# Tuning a minibinder against a bacterial PhzF family protein

The chemical problem at this site is that greasy surface and negative charge sit side by side. The target, a PhzF family phenazine biosynthesis protein, offers a nonpolar helix face and a patch of aromatic side chains, with carboxylates bordering both. A binder has to cover the former without stranding the latter away from water or a partner.

Target sequence: MRYYHVDVFAYEPMTGNGLTVVFPDEQLDPALMLKITREFKQFETIFVFPELSGVYPVRIFTVEEELEFAGHPMLGAAAVIHSVYTERDMTADILLDTDGRIIMLKSVKTEAGFTVTMNQGQADFICSLNSDDYLEILQASNLKPEDLHPDYPVEVVSTGLPYMLLPVINAIDKIRICRPDFEVLLAVFGAKFAYFFDPETLECRTWDNLGVVEDVATGSAAGPLCAYLVKHGFDSADEDIEIRQGRFIGRASSITGEVNGQTNDVSISGGVTFFSEGEISVLE

Starting binder, 89 residues: MKVIGRRRRGGNKNKDDDDKDNRKAGIARLYREDGKLMARINVFTKKAELIDEEIHEVKDKDEAKRLAREFFKKYGLDPEVKLYPVYPH

A model of the two together, with the target as the first chain:
Amino acid sequence: MRYYHVDVFAYEPMTGNGLTVVFPDEQLDPALMLKITREFKQFETIFVFPELSGVYPVRIFTVEEELEFAGHPMLGAAAVIHSVYTERDMTADILLDTDGRIIMLKSVKTEAGFTVTMNQGQADFICSLNSDDYLEILQASNLKPEDLHPDYPVEVVSTGLPYMLLPVINAIDKIRICRPDFEVLLAVFGAKFAYFFDPETLECRTWDNLGVVEDVATGSAAGPLCAYLVKHGFDSADEDIEIRQGRFIGRASSITGEVNGQTNDVSISGGVTFFSEGEISVLE
Amino acid sequence: MKVIGRRRRGGNKNKDDDDKDNRKAGIARLYREDGKLMARINVFTKKAELIDEEIHEVKDKDEAKRLAREFFKKYGLDPEVKLYPVYPH
């Protein structure tokens, strides 16, 4: 089986969020796909199956589970398909089928690799928190009330996964999830994860709810953040918003968001750079 | 098989607890244990105190969602159940 190792939300190799893209010739057992994912030890592996009438079936895995959908694996797969099958074209529309949903990704060839864009649809604004609501969440994040930006509300926003958006000032470096019940504290307000951001730099951080694994570049949170910034007038619709993530783990990343001023759809774009490729040995 | 959680309402409350907000959180988690697919379904208070818990062996994701929907309804929670992933992405 052919595989590609690419870096997503990256404009140079060995930055951004790493991804393994695997091209099986036939269907695979899900247990085997999970083992392959664990062998490569990227945050995700995406399996791209042979096309059916111009649509590529895909399956996405973390080391723990299969996902129905995930942003950066889709972006990376689209760039690899563009590179392998239609490299001569400066632009390509790539159709992926994930769990019965057909997603269109726009890939543009660039000097450094590819830039891929995906529309996430409209954001859902779930909850706005007051100071009494978020005090315990701040404590659970190693933060104090003075660490929040006073002009930016704490809100829960989703383009698929609900994120609590926490605006911090001069505190991005000290955030630490330090309570085992952090997930429950968020869930009271309809959030699954927290996304911490500095409004001045748009530098962002997020972890799993135990604080063990910091994510490199989080497309599912960047979309909600862009919608939030435009809704409150902190940024403009129809303009690129650059979000930075991954510095604290040595994987600097750039996520570009745009909110369509007519539809309020959120689109996320990122660079895809190629690092390596090869063959997975065939197992019986 | 069910595991009944404990209710933790009241106790050492003071003036900061005068808020009449009785919001609860429902969490459903799908996981594997000893080769079996399991669903853990919890309800918590606003202050993250466990109110109730059920653990089930399930055959698939749809059964887990159905069981979680029934359990959440007992506590007046939104019946729309999503099984979110472990990691942000």
């Amino acid at each position: 089986m052919r595989y590609y190792h690419v870096d997503v939300f990256a404009y140079e190799p060995m930055t951004g969020n790493g991804l393994t893209v695997v091209f099986p010739d036939e269907q695979l057992d899900p247990a085997l796909m999970l083992k392959i994912t664990r062998e490569f030890k990227q945050f995700e592996t995406i399996f791209v199956f042979p096309e059916l009438s111009g649509v590529y079936p895909v399956r996405i895995f973390t080391v723990e589970e299969e996902l129905e959908f995930a942003g950066h694996p889709m972006l990376g797969a689209a760039a690899v398909i563009h590179s392998v099958y239609t490299e001569r074209d400066m632009t390509a529309d790539i159709l992926l089928d994930t769990d019965g949903r057909i997603i269109m990704l726009k890939s543009v060839k660039t000097e450094a690799g590819f830039t891929v864009t995906m529309n996430q649809g409209q954001a859902d604004f779930i909850c706005s928190l007051n100071s009494d609501d978020y005090l315990e969440i701040l404590q659970a994040s190693n933060l104090k009330p003075e660490d929040l930006h006073p002009d930016y509300p704490v809100e829960v926003v989703s383009t698929g996964l609900p994120y609590m958006l926490l605006p911090v000032i001069n505190a991005i470096d000290k955030i630490r999830i330090c309570r085992p019940d952090f997930e429950v504290l968020l869930a009271v307000f309809g959030a699954k994860f927290a996304y911490f951001f500095d409004p001045e730099t748009l530098e962002c951080r997020t972890w799993d709810n135990l604080g063990v694994v910091e994510d490199v570049a989080t497309g599912s949170a960047a979309g909600p953040l862009c919608a939030y910034l435009v809704k409150h007038g902190f940024d403009s619709a129809d303009e690129d918003i650059e979000i930075r993530q991954g510095r604290f783990i040595g994987r600097a990343s750039s996520i570009t968001g745009e909110v369509n001023g007519q539809t309020n759809d959120v689109s996320i774009s990122g660079g895809v750079t190629f690092f390596s490729e090869g063959e997975i040995s065939v197992l019986e | 098989m069910k595991v009944i959680g404990r209710r933790r309402r009241g106790g050492n409350k003071n003036k900061d607890d005068d808020d009449k907000d009785n919001r609860k959180a429902g969490i459903a988690r799908l996981y594997r244990e000893d080769g079996k697919l399991m669903a853990r379904i919890n309800v918590f208070t606003k202050k993250a105190e466990l109110i109730d818990e059920e653990i089930h062996e399930v055959k698939d994701k749809d059964e887990a969602k159905r069981l979680a929907r029934e359990f959440f309804k007992k506590y007046g929670l939104d019946p729309e159940v999503k099984l979110y992933p472990v990691y942000p992405h």

All structures and outcomes here are computed, and none is backed by experiment. Each candidate is made from the parent, meaning the best design so far, and every change is to the binder.

## Phe44→Tyr/Val86→Ala/Tyr87→Arg

Predicted binding improves after these changes. Loop residue 87 gives up aromatic packing against target Glu64 and Asp208 for a salt bridge to Glu64, while staying against Val213. Tyr44 still rests on target Val184, and Ala86 keeps its backbone hydrogen bond to target Glu65. The new charge pair is a plausible cause, though it is not isolated. All three changes carry forward.

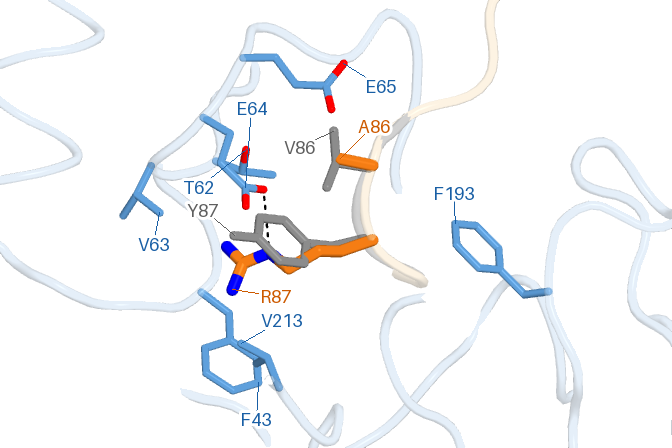
Tyr87→Arg and Val86→Ala near target Glu64, Glu65 and Val213, with old side chains gray, new ones orange and target residues blue. Throughout, dashed lines are the polar contacts of just the one model drawn; the text goes by what most predictions agree on, which may be fewer bonds.

## Ala48→Pro/His89→Thr

With this pair, the complex is predicted to form less readily. Pro48 keeps target Val184 but exchanges Asp181 for Leu185. At the binder's C-terminus, Thr89 hydrogen-bonds to target Ser220, losing the histidine's contacts with Leu67, Leu161 and the Gly219 backbone. Binder Arg23 also loses its salt bridge to target Asp133. Either change could be responsible.

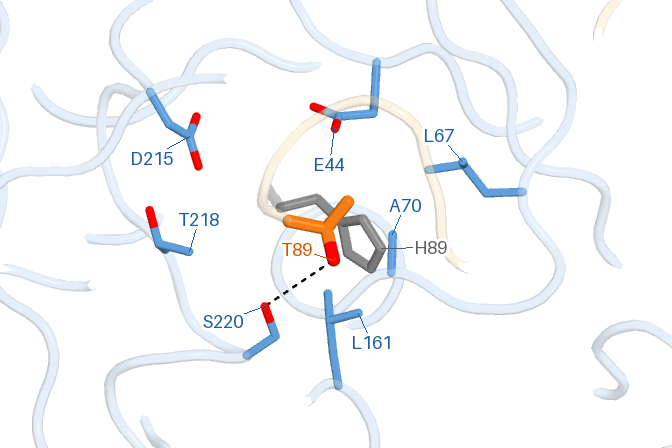
His89→Thr among target Leu67, Ala70, Leu161 and Ser220.

## Ile27→Phe/Lys46→Leu/Tyr84→Ile

With these in place, modelled binding falls sharply, and no reliable bound arrangement emerges. In the parent, Ile27 lies on the target helix at Glu183, Val184 and Ala187, Lys46 meets target Val188, and Tyr84 covers target Leu161, Pro162 and Lys192. Reshaping both patches at once may spoil the fit.

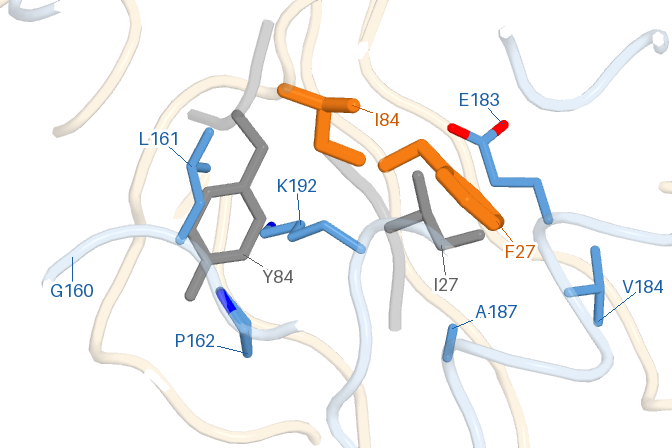
Ile27→Phe and Tyr84→Ile with target Val184, Ala187, Leu161 and Pro162.

## Tyr84→Arg/Pro88→Ile

This candidate is expected to bind far less tightly than the parent and cannot be placed with confidence. Pro88 normally nestles against target Tyr163, Phe193, Thr206 and Trp207. Proline stacks well on aromatic rings and stiffens a loop, so losing it probably hurts, although the Tyr84 ring disappears too.

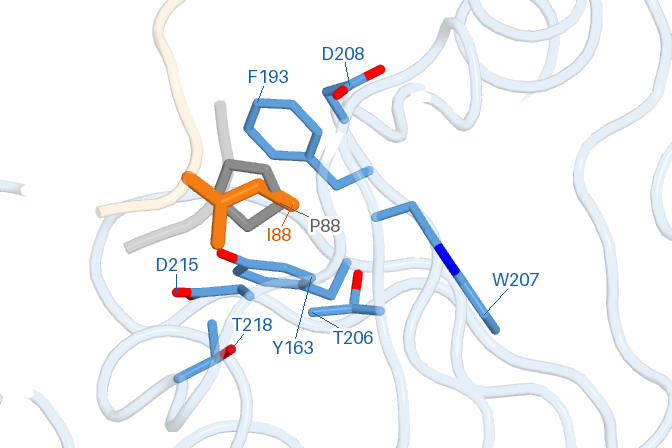
Pro88→Ile beside target Tyr163, Phe193 and Trp207.

## Arg29→Lys/Phe71→Ile

As far as predicted binding goes, this pair is beneficial. Lys29, on the first strand, pairs with target Glu183 just as arginine does, and helix position 71 has no lasting target contact with either side chain. The contacts do not explain the gain. This candidate becomes the parent.

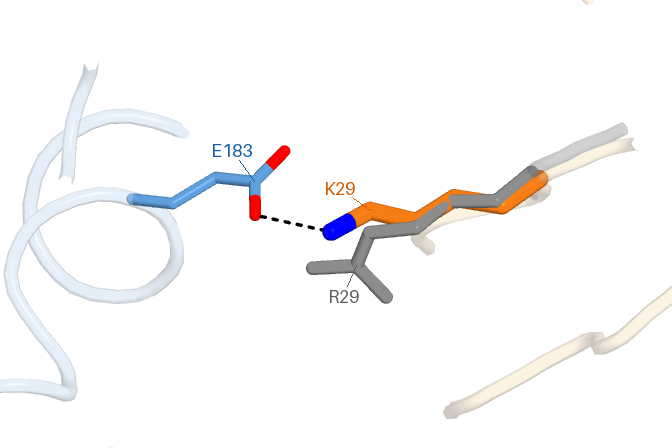
Arg29→Lys beside target Glu183.

## Lys46→Ala/Ala48→Arg/Arg87→Lys

The computed verdict on this trio is detrimental. Arg48 gains salt bridges to target Glu136 and Asp181 but comes near the like-charged Arg179. Ala46 hardly reaches target Val188, while Lys87 preserves the bridge to target Glu64. Repulsion and lost packing may outweigh the added ion pairs.

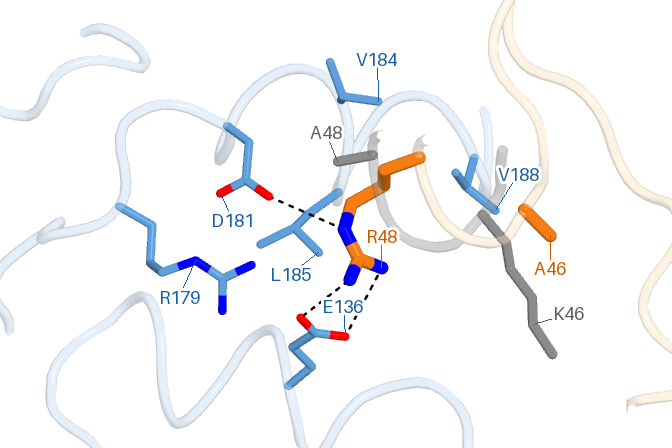
Ala48→Arg and Lys46→Ala near target Glu136, Arg179, Asp181 and Val188.

## Arg7→Gln/Tyr84→Phe/Arg87→Tyr

Predicted binding is greatly reduced after these changes. Tyr87 offers target Glu64 a neutral hydrogen bond in place of a salt bridge. Phe84 retains the tyrosine's packing partners, and Gln7 only grazes the target helix. That fits a preference for positive charge at 87, without clearing the other two changes.

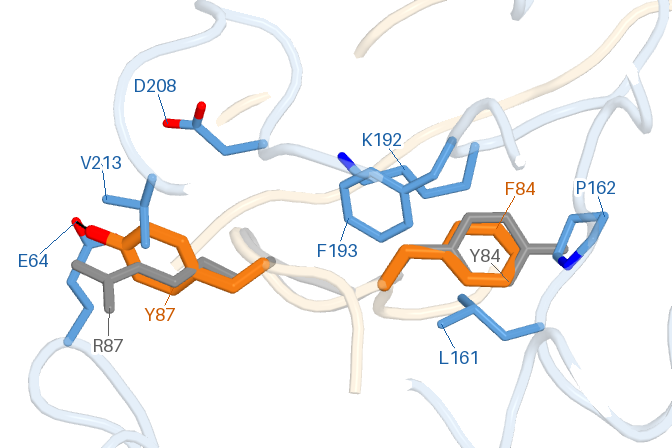
Arg87→Tyr and Tyr84→Phe with target Glu64, Asp208, Leu161 and Lys192.

## Ile27→Lys/Pro88→Ala/His89→Arg

Upon these changes, the modelled complex forms far less readily, with no trustworthy geometry to inspect. Lysine brings charge to a largely nonpolar helix contact, alanine offers the target's aromatic patch less surface, and arginine lengthens the terminal side chain. Any of them could contribute.

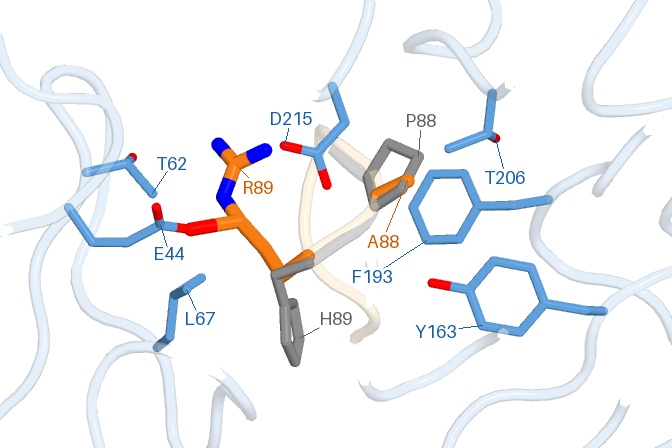
His89→Arg and Pro88→Ala near target Glu44, Leu67, Tyr163 and Phe193.

## Ala48→Gly/Arg66→Ser/His89→Phe

With this set in place, predicted binding drops steeply. Phe89 adds packing on target Phe69 and Ser220 but loses the backbone hydrogen bond to Gly219. Gly48 scarcely meets target Val184, and binder Arg23 and Lys46 lose their holds on target Asp133 and Val188, respectively. Position 66 stays off the interface. The extra terminal packing apparently cannot offset these losses.

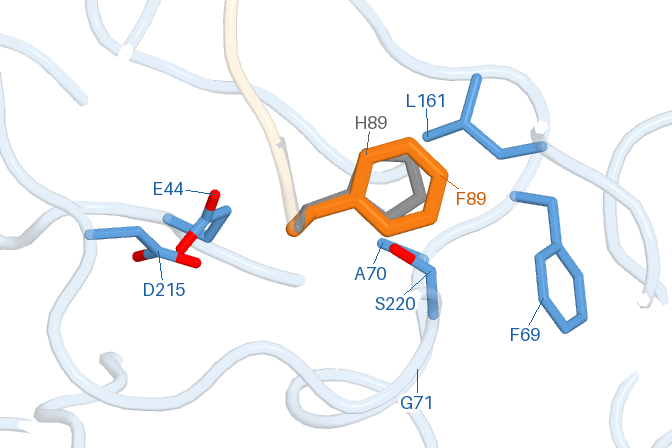
His89→Phe among target Phe69, Ala70, Leu161 and Ser220.

## Ile51→Leu/Asp52→Glu/His89→Thr

This candidate is predicted to bind more tightly than the parent. Positions 51 and 52, on the third strand, make no steady target contact before or after. Thr89 replaces the histidine's packing and backbone bond with light touches on target Leu67, Ala70, Ser220 and their neighbors, so the contacts offer no clear reason for the gain. The earlier loss with Thr89 may therefore owe more to Pro48, though the parents differ. All three changes are kept.

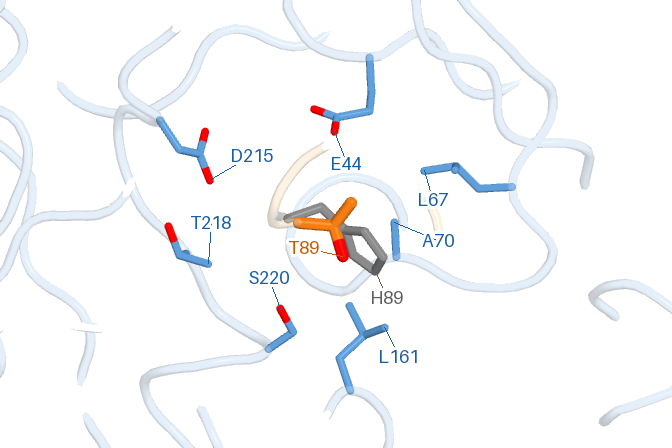
His89→Thr with target Glu44, Leu67, Ala70 and Ser220.

## Arg32→Tyr/Lys46→Arg

For predicted binding, this pair is neutral. Where Lys46 now only brushes target Val188, Arg46 packs against it, bridges to Asp133 and hydrogen-bonds to the Asp132 backbone. Position 32 stays clear of the target. The added contacts bring no evident benefit, and the parent stands.

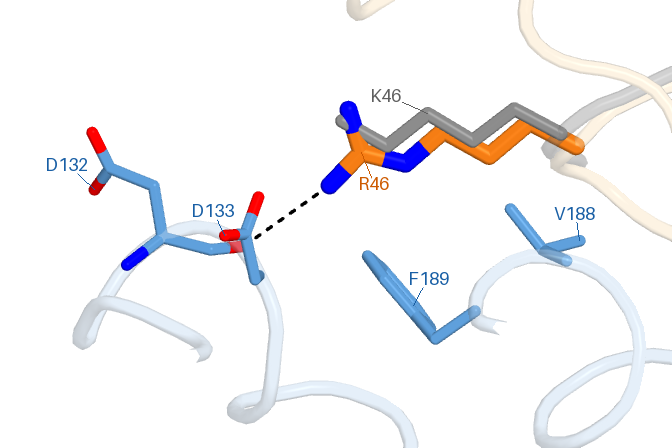
Lys46→Arg near target Asp132, Asp133 and Val188.

## Ala25→Ile/Pro88→Phe/Thr89→Ile

The modelled verdict here is strongly detrimental, and the binder's placement becomes uncertain. In the parent, Ala25 on the first strand sits against target Ala187 and Val188, while Pro88 fits the aromatic patch. Every replacement is bulkier, so crowding is a reasonable guess.

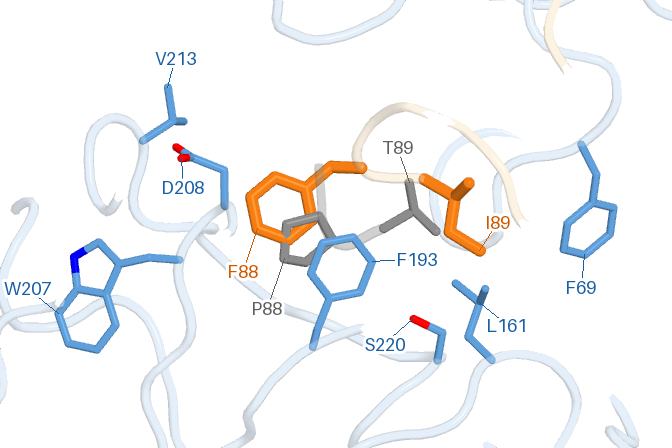
Pro88→Phe and Thr89→Ile near target Leu161, Phe193 and Trp207.

## Asn14→Asp/Lys46→Arg

Predicted binding is essentially unchanged after this pair, so neither change is kept. Arg46 again engages target Asp132, Asp133 and Val188, and loop position 14 has no steady partner. Perhaps this ion pair only repays the cost of stripping water from its charges.

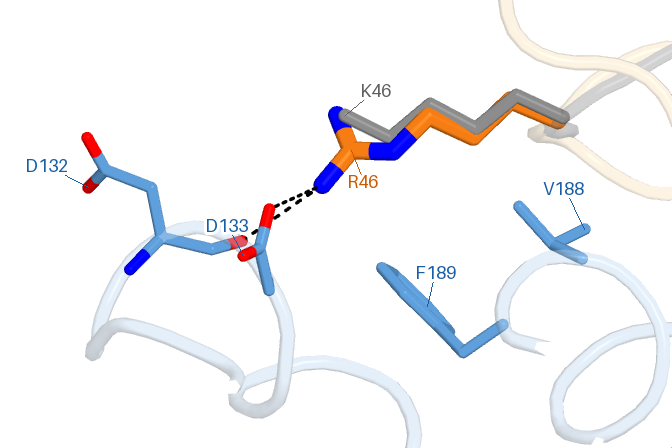
Lys46→Arg beside target Asp132, Asp133, Val188 and Phe189.

## Ala25→Met/Lys61→His/Ala86→His

With these changes, the complex is expected to form much less readily, and no dependable pose results. The parent's Lys61 reaches from its helix to target Glu68 and Asp99, bridges that a shorter, mostly neutral histidine would struggle to keep. Added bulk at 25, or at 86 beside target Glu65, may also interfere.

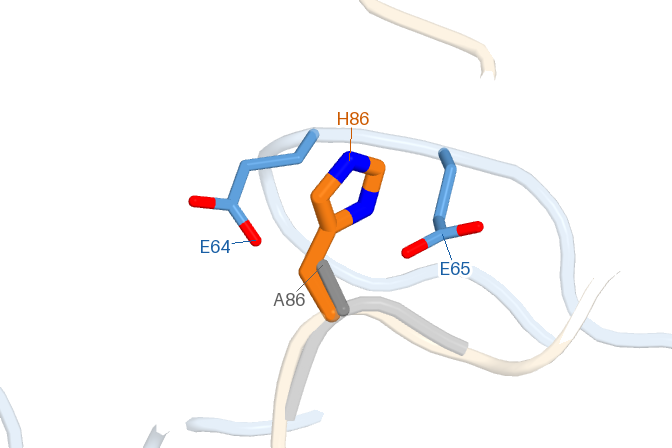
Ala86→His next to target Glu64 and Glu65.

## Ile27→Leu/Tyr84→Arg/Ala86→Gly

With these in place, computed binding falls a long way. Arg84 keeps target Lys192 but abandons Leu161 and Pro162, while Leu27 and Gly86 retain the parent's contacts. Binder Arg23 also loses its bridge to target Asp133. The missing ring is the obvious suspect, though glycine may loosen the tail as well.

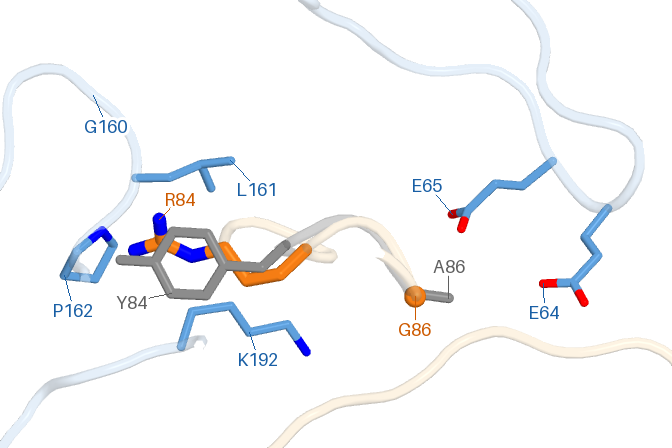
Tyr84→Arg and Ala86→Gly with target Glu65, Leu161, Pro162 and Lys192.

## Asp21→Thr/Thr89→Arg

This candidate is predicted to bind far more weakly than the parent. Both changes look attractive: Thr21 removes a like charge near target Asp133, and Arg89 bridges to target Glu44 while lying against Leu67 and Ala70. The contacts leave the loss largely unexplained, but enclosing a long, charged side chain could be costly.

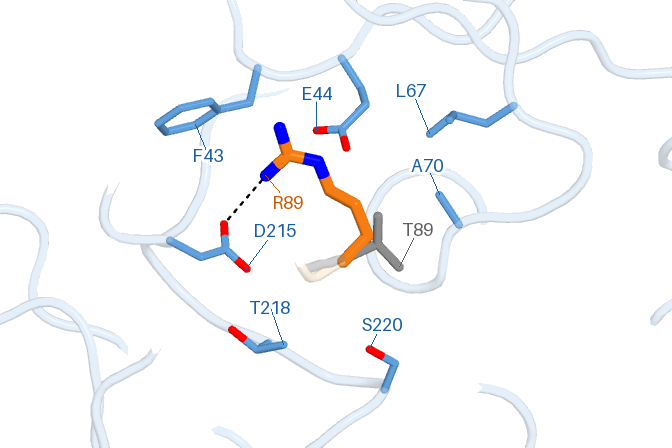
Thr89→Arg among target Glu44, Leu67 and Ala70.

## Ile27→Val/Tyr44→Arg/Ala48→Gln

As far as modelled binding goes, this trio is highly detrimental, leaving no convincing bound structure. All three parent residues touch target Val184. Trimming one and making the others more polar plausibly dismantles the nonpolar cover around that valine.

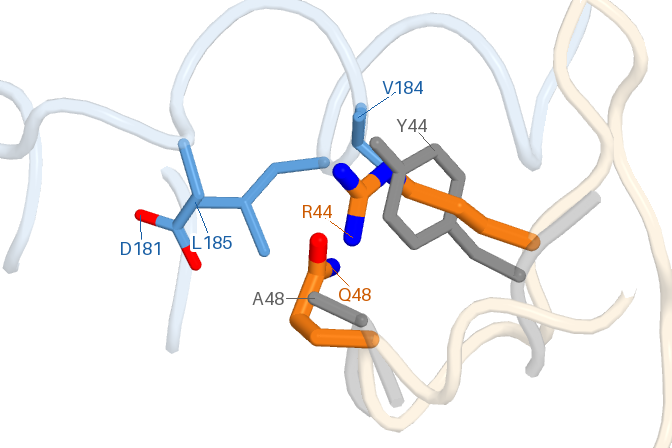
Ala48→Gln and Tyr44→Arg near target Asp181, Val184 and Leu185.

## The resulting design

The best design is the Ile51→Leu/Asp52→Glu/His89→Thr candidate, which inherits Phe44→Tyr/Val86→Ala/Tyr87→Arg and Arg29→Lys/Phe71→Ile. It is predicted to bind far better than the start, with a confidently modelled interface.

Final sequence: MKVIGRRRRGGNKNKDDDDKDNRKAGIAKLYREDGKLMARINVYTKKAELLEEEIHEVKDKDEAKRLAREIFKKYGLDPEVKLYPARPT

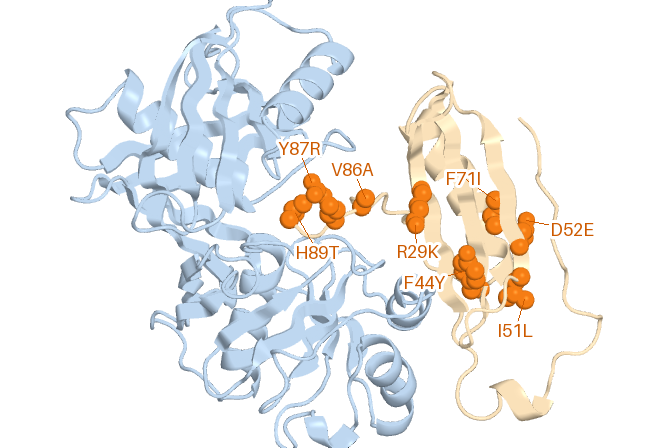
The final complex, with the target pale blue, the binder pale orange and side chains that differ from the start as orange spheres.

## What this target wants

Because the changes come in groups, preferences at single positions are inferences. Against the target helix bearing Val184, Ala187 and Val188, the predictions favor a close, uncharged binder surface: alanine at 25 and 48, isoleucine at 27 and an aromatic ring at 44. In the binder's tail, they favor Tyr84 over target Leu161 and Pro162, Pro88 against the aromatic patch, and a small polar threonine at 89.

Around these patches, the favored design pairs binder Arg23, Lys29, Lys61 and Arg87 with target Asp133, Glu183, Glu68 and Glu64, respectively. More arginine is no general remedy, since candidates adding salt bridges at 46, 48 or 89 show no predicted gain. The predictions argue against replacing Pro88, removing the ring at 84, adding bulk at 25 or 89, and putting new charges over target Val184.